# Shaping a nanobody interface on a replication initiator A protein

A loop tryptophan, with three residues of the starting nanobody resting against it, marks the binding site on the target, a Replication initiator A N-terminal domain-containing protein from Oscillospiraceae. All structures and binding effects here are model predictions, and experiments might show otherwise.

Target sequence: MPKESNGRKYFFYLNTFYNWQKTNYVSGTAKLLYYEILGLFNEAKWPESIQLDNYRLMWMVDTRTERVAIAARDKLVKLGFIKYRKGHKGSPNEYILAEYTPQKVSMWSCTTARTI

Starting nanobody: QVQLVESGGGSVQAGGSLRLSCAASGQTDDLAIVGWFRQAPGKEREGVAALYLDDGNAYYADSVKGRFTVSLDNAKNTVYLQMNSLKPEDTALYYCAASEIYSGGVGYPDYYDYWGQGTQVTVSA

Predicted complex (target, then binder):
């Protein structure tokens, strides 16, 4: 961070995501959300995290349906582009950029867990 | 702070079953992901299974898929690992781990904040 300019950080995240999406599917809504989040990090001068509540996510992807924004958020999380911590009671969630690398992302088979 | 305690380990013959438990206590409301890991003698610790607590989706290493199942008991703050059709190569010290951060990379130990002490599973031929 002290050695890298904000412009180089923006380029790094944009280029990494752009090159990945050339050969990997992700929805337009998830793409829009990621670019909007990068814009927010850039505007804030690349803090360790930013706070976003779910209404802010809905606004960023132009939806009135919370589930749509949450699905986009969750896809980016599981793909390894962003991370988040749930806010404490009444506080927004805290979002953190992750560096995408193939060696750090594990995409095992998905099976819905059940309480039995 | 969160404490994790594994139980249910033991010795079984190949083809047998065991159920491991991971009981969570402390400030558990903020947990996001629970993972199961194992370490055999002379090997690196490896991811076995993981559970996202928000949507209940579980992920499995290819070596255990179809044989192991993760489940959650919200009332007891306990995550289970049901291990069926056990093989000698499943012999290891099994760990429960948890993170407060929703992220990818659930098979990597460095994404987890809290760890249990481990429970031994031994599968004889």
């Amino acid at each position: 961070m002290p050695k890298e300019s904000n412009g180089r950080k923006y380029f790094f995240y944009l280029n990494t995501f752009y090159n990945w999406q050339k050969t990997n599917y992700v929805s337009g809504t998830a793409k829009l959300l990621y670019y909007e989040i990068l814009g927010l990090f850039n505007e804030a001068k690349w803090p360790e995290s930013i706070q976003l509540d779910n209404y802010r996510l809905m606004w960023m992807v132009d939806t009135r349906t919370e589930r749509v924004a949450i699905a986009a958020r969750d896809k980016l999380v599981k793909l390894g582009f962003i991370k988040y911590r749930k806010g404490h009671k009444g506080s927004p969630n805290e979002y953190i950029l992750a560096e995408y690398t193939p060696q750090k992302v594990s995409m095992w088979s998905c099976t819905t867990a059940r309480t039995i | 702070q969160v404490q994790l305690v594994e139980s249910g380990g033991g010795s079984v013959q190949a083809g047998g079953s065991l159920r491991l438990s991971c009981a969570a206590s402390g400030q558990t409301d903020d947990l996001a992901i629970v993972g199961w890991f194992r370490q055999a003698p002379g090997k690196e610790r490896e991811g076995v299974a993981a559970l996202y607590l928000d949507d209940g989706n579980a992920y499995y290493a290819d070596s255990v898929k179809g044989r192991f199942t993760v489940s959650l008991d919200n009332a007891k703050n306990t995550v289970y690992l049901q291990m069926n059709s056990l093989k000698p190569e499943d012999t290891a010290l099994y760990y429960c781990a948890a993170s407060e951060i929703y992220s990818g990379g659930v098979g990597y130990p460095d994404y987890y904040d809290y760890w249990g002490q481990g429970t031994q599973v031994t599968v004889s031929a």

Numbering is sequential along each chain and follows no antibody scheme. Each trial changes the parent, meaning the best design so far.

## CDR2 beside the target helix

The first trial, N57D, changes binder Asn57, which rests against target Cys110. The takeaway is that predicted binding improves, and this variant becomes the parent. Asp57 forms a salt bridge with target Lys78, so the gain probably comes from adding a complementary charge without adding bulk.

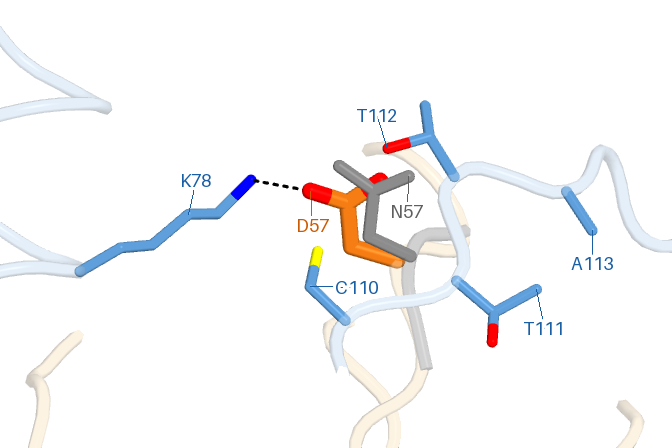
N57D near target Lys78 and Cys110, with the old side chain gray, the new one orange and target residues blue. Only one of the repeated predictions is pictured each time, with dashes for its possible hydrogen bonds; some don't hold up in repeat predictions, and the text doesn't count them.

## Along CDR3

Y102A removes the ring of binder Tyr102, which touches target Tyr84 and Lys86 and shares a backbone hydrogen bond with Tyr84. With this change, the binder is expected to track the parent closely. Alanine keeps both Tyr84 interactions, while binder Asp29 and Asp54 engage target Lys86, perhaps compensating for the ring.

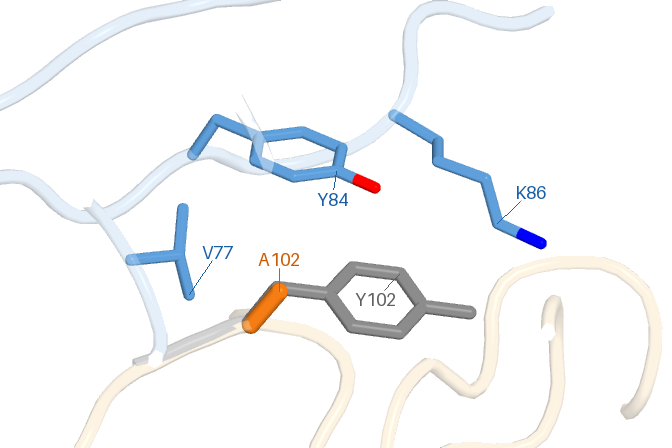
Y102A with target Tyr84 and Lys86.

G104A adds a methyl group to binder Gly104, whose backbone hydrogen-bonds to that of target Val77. The modelled complex is about as stable as before. Alanine retains the bond and touches target Lys78, suggesting room for a very small side chain.

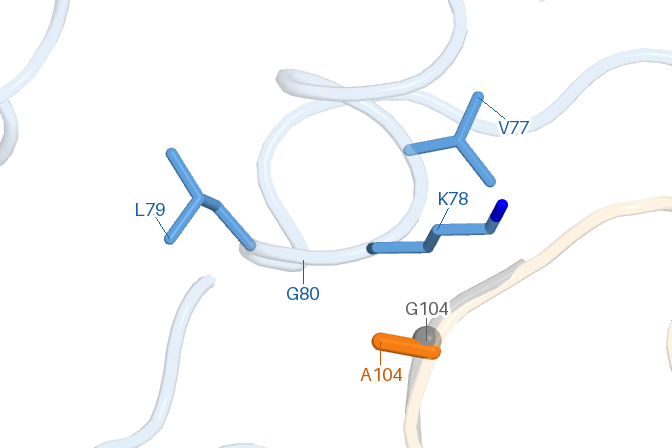
G104A with target Val77 and Lys78.

Y111A truncates binder Tyr111, which touches target Lys104 in the starting design but has no steady partner in the parent. All told, the variant is predicted to bind more strongly, and it becomes the parent, carrying N57D with it. Alanine also lacks a steady partner, and binder Val106 leaves target Trp108, so the contacts do not explain the gain.

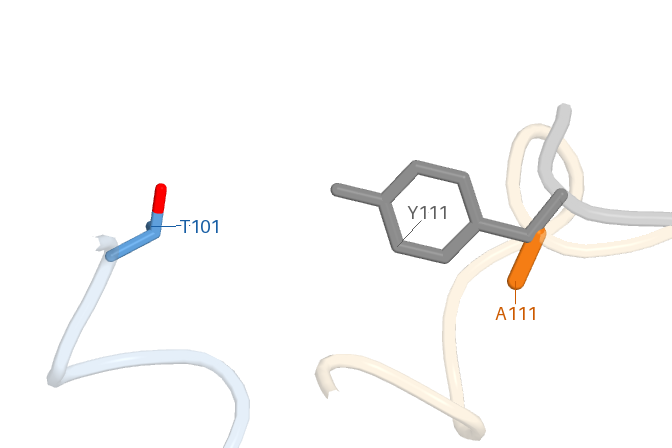
Y111A with target Thr101.

S103T adds a branch to binder Ser103, which lies against target Lys83. Predicted binding holds steady. Threonine keeps that contact, as might be expected of so similar a residue. Elsewhere, binder Ala61 meets target Trp108, and binder Glu100 loses its salt bridge to target Arg85.

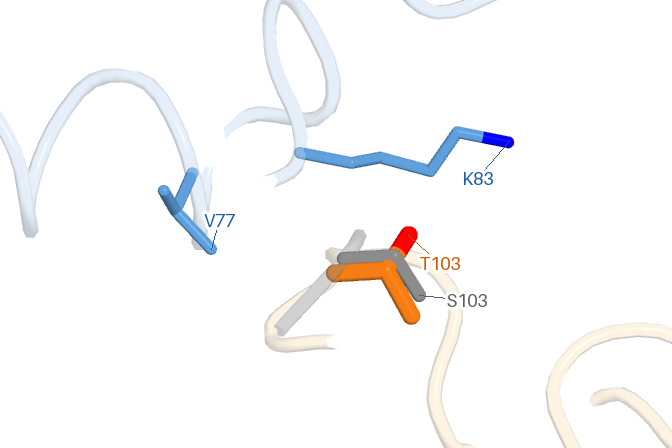
S103T with target Val77 and Lys83.

G104D puts a carboxylate on the binder glycine bonded to target Val77. As long as it is included, the binder is expected to fall far short of the parent. Aspartate contacts target Lys78 and Gly80, but the backbone bond disappears, as does the bridge from binder Glu100 to target Arg85. A nearby lysine apparently cannot make up for a poor fit.

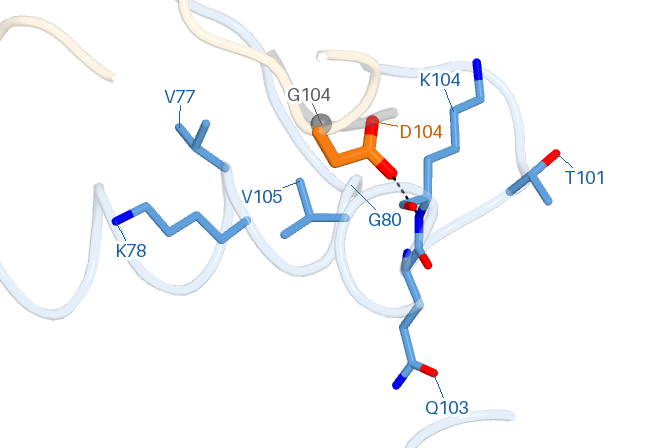
G104D with target Val77, Lys78 and Gly80.

Y108L replaces binder Tyr108, which leans on target Lys104. The change leaves the computed stability of the complex about the same. Leucine touches both Lys104 and Tyr100 of the target, suggesting that an aliphatic side chain can do the ring's work.

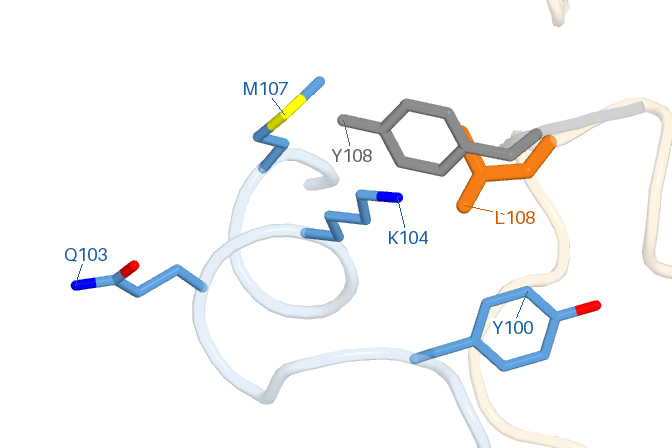
Y108L with target Tyr100 and Lys104.

I101R introduces a positive charge at binder Ile101, which sits against target Lys83 and Arg85. Overall, the variant is predicted to bind more weakly. Arginine still touches Arg85 but brings its charge close to Lys83. Repulsion is the likely cost, whereas isoleucine can lie along the hydrocarbon stems of these basic residues without it.

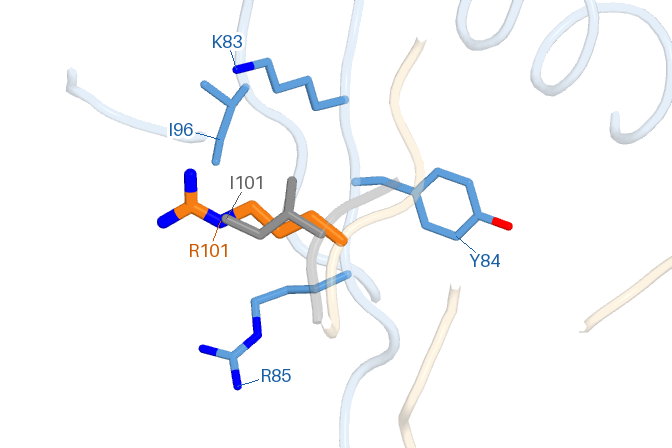
I101R with target Lys83 and Arg85.

## CDR2 and the target's C-terminal segment

Y59R replaces binder Tyr59, a neighbor of target Trp108 and Cys110. In the prediction, binding holds steady. Arginine keeps the Trp108 contact and approaches the like charge of target Lys78, while the nanobody shifts and its Ala58 loses a backbone bond to target Thr111. Why this costs so little is unclear from the contacts.

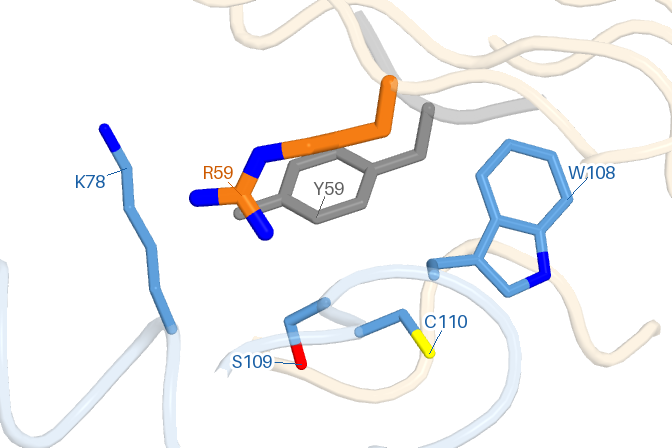
Y59R with target Lys78, Trp108 and Cys110.

G56I adds bulk at binder Gly56, which shares a backbone hydrogen bond with target Ala113. With isoleucine in place, the binder is expected to keep pace with the parent. The position loses steady contact with the target, while binder Ala61 meets target Trp108. The bond to Ala113 may therefore be worth little.

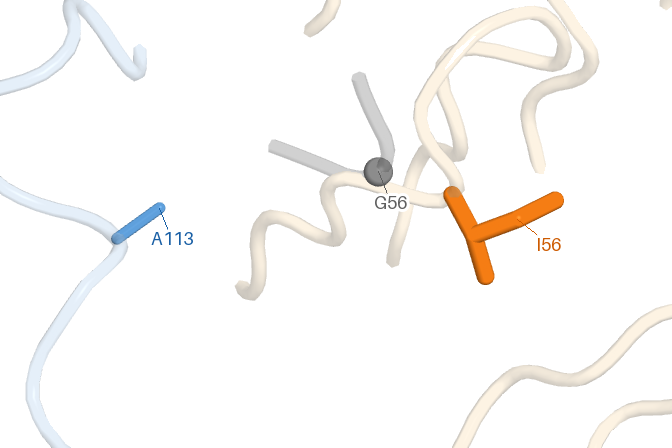
G56I with target Ala113.

## The CDR3 backbone and its surroundings

G104P constrains the binder backbone where Gly104 bonds to target Val77. The outcome is a less stable modelled complex. Proline touches target Val77, Gly80 and Lys83, but the hydrogen bond is gone. Its restricted geometry or its lack of an amide hydrogen could be responsible.

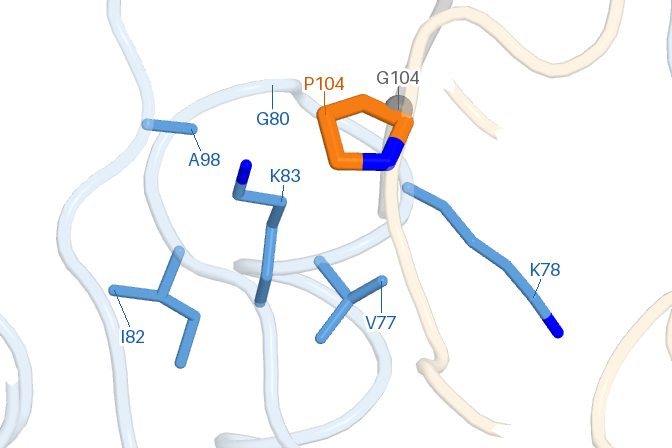
G104P with target Val77, Gly80 and Lys83.

Y102N substitutes a small amide for the binder ring lying against target Tyr84 and Lys86. All told, the variant is predicted to bind much as the parent does. Asparagine keeps the backbone bond and adds another hydrogen bond to Tyr84. This may offset the loss of the Lys86 contact and of the bond from binder Asp30 to target His88.

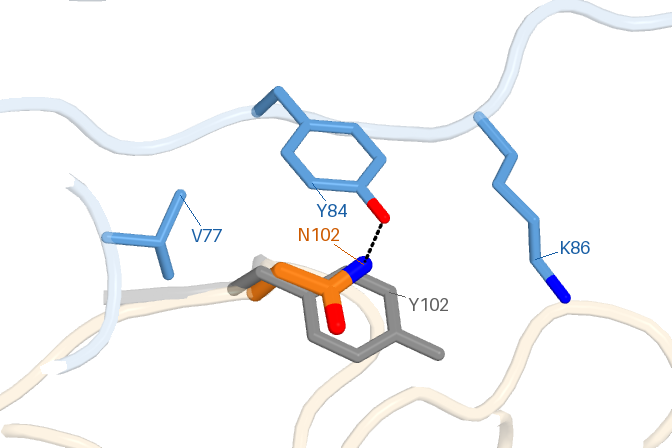
Y102N with target Tyr84 and Lys86.

Y102H places a smaller ring at the same position, beside target Tyr84 and Lys86. Predicted binding again stays level. Histidine, like asparagine, gives up Lys86 and adds a hydrogen bond to Tyr84. Every residue tried here preserves the backbone pairing, which probably matters more than the side chain.

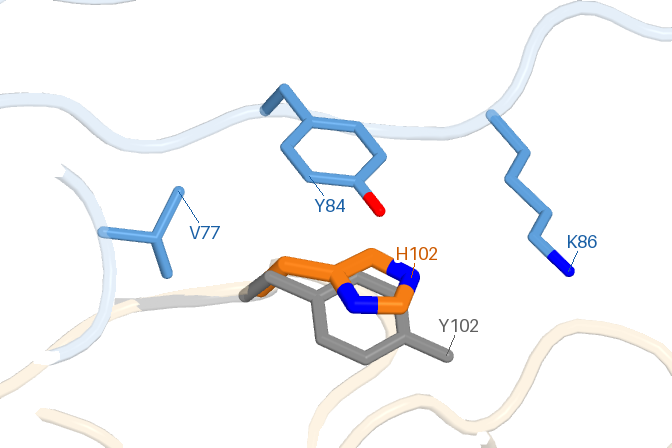
Y102H with target Tyr84 and Lys86.

G107D adds an acidic side chain to binder Gly107, which only grazes target Trp108. A binder carrying it is expected to match the parent closely. Aspartate contacts target Met107 and Trp108, and binder Ala61 and Val106 also reach the tryptophan. The added contact may bring no benefit because a carboxylate suits nonpolar neighbors poorly.

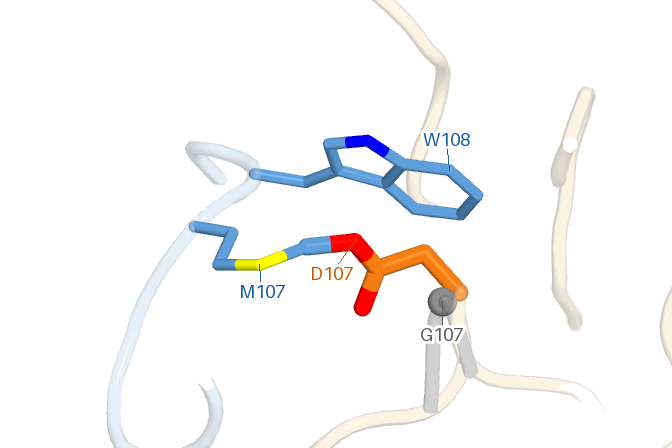
G107D with target Met107 and Trp108.

G104R installs a long, basic side chain on the binder glycine paired with target Val77. The change greatly destabilizes the modelled complex. Arginine hydrogen-bonds to the backbone of target Lys78 and lies along Lys78, Leu79 and Gly80, but the Val77 bond is lost. Since both charges fare badly and alanine is tolerated, size and backbone geometry probably govern this position.

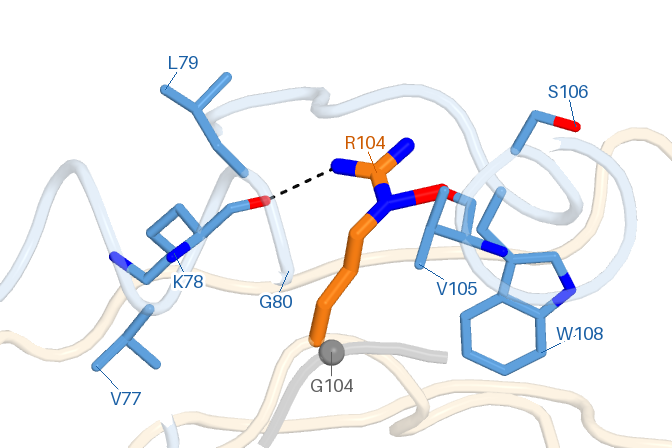
G104R with target Val77, Lys78, Leu79 and Gly80.

## CDR2 around target Ala113

G56H gives an imidazole ring to the binder glycine bonded to target Ala113. On balance, the variant is predicted to bind no differently. Histidine, like isoleucine, makes no lasting target contact, which strengthens the inference that this backbone bond is dispensable.

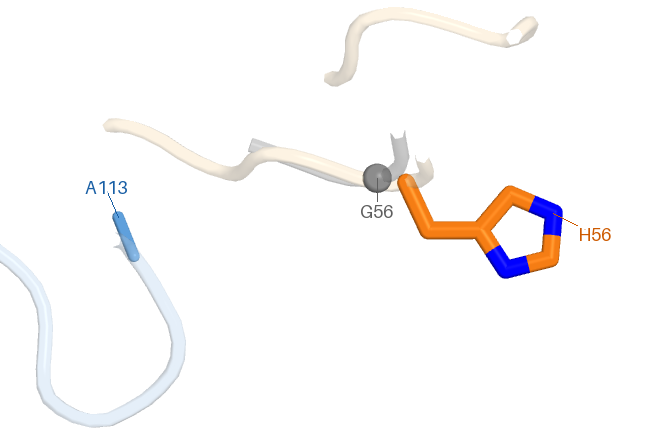
G56H with target Ala113.

L51F enlarges binder Leu51, which just brushes target Ala113. The takeaway is that computed binding holds steady. Phenylalanine finds no stable partner on the target, although binder Asp54 gains a hydrogen bond to target Tyr84. The position seems too peripheral for extra bulk to help.

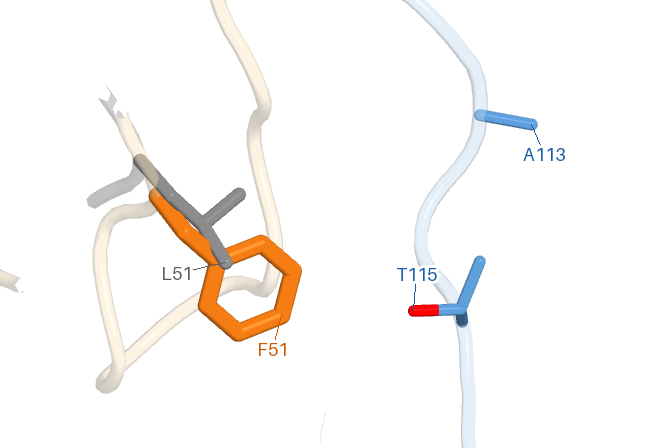
L51F with target Ala113 and Thr115.

## CDR3 at target Lys83

S103E places a negative charge where binder Ser103 meets target Lys83. With glutamate included, the binder is expected to perform about as well as the parent. It touches the lysine without forming a salt bridge, which may explain why the charge brings no gain. Binder Ala58 also loses its backbone bond to target Thr111.

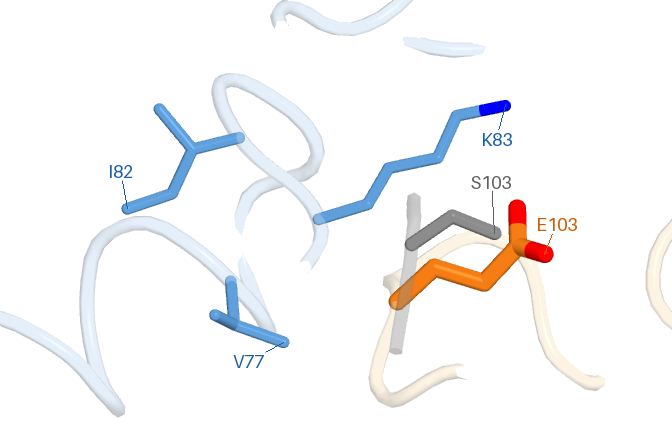
S103E with target Val77, Ile82 and Lys83.

## The interface as a whole

The best design carries N57D and Y111A, and its predicted binding is far better than that of the starting nanobody.

Final nanobody: QVQLVESGGGSVQAGGSLRLSCAASGQTDDLAIVGWFRQAPGKEREGVAALYLDDGDAYYADSVKGRFTVSLDNAKNTVYLQMNSLKPEDTALYYCAASEIYSGGVGYPDAYDYWGQGTQVTVSA

Its interface is modelled with confidence and extends into the framework, where binder Tyr60 and Leu72 form backbone bonds with target Ser109 and Ile116, respectively.

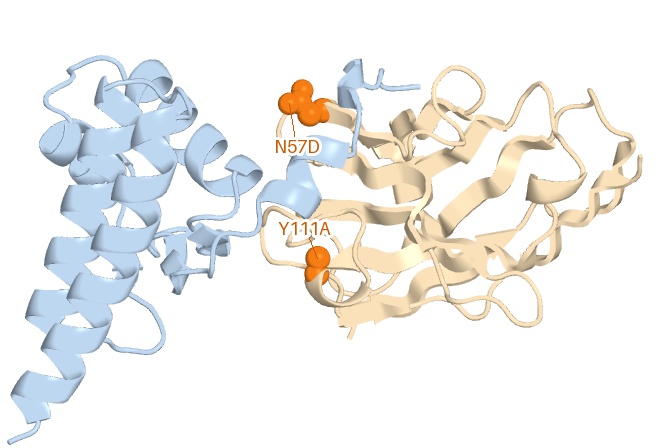
The final complex, with the target pale blue, the binder pale orange and the side chains changed by N57D and Y111A as orange spheres.

The predictions favor a binder that combines backbone pairing with well-placed acidic groups. In CDR2, Asp57 joins Asp55 in bridging to target Lys78. In CDR3, Glu100 and Asp110 bridge to target Arg85 and Lys104, while the backbones of binder Tyr102 and Gly104 pair with target Tyr84 and Val77.

On the binder, position 104 is best kept as glycine or alanine, position 101 prefers nonpolar isoleucine to arginine, and position 111 prefers alanine to tyrosine, for reasons the contacts leave open. Positions 51, 56, 59, 102, 103, 107 and 108 accept the changes tried without clear benefit. What the predictions discourage is a positive charge at binder position 101, beside target Lys83, and any residue at position 104 that breaks the backbone bond to target Val77, above all aspartate or arginine.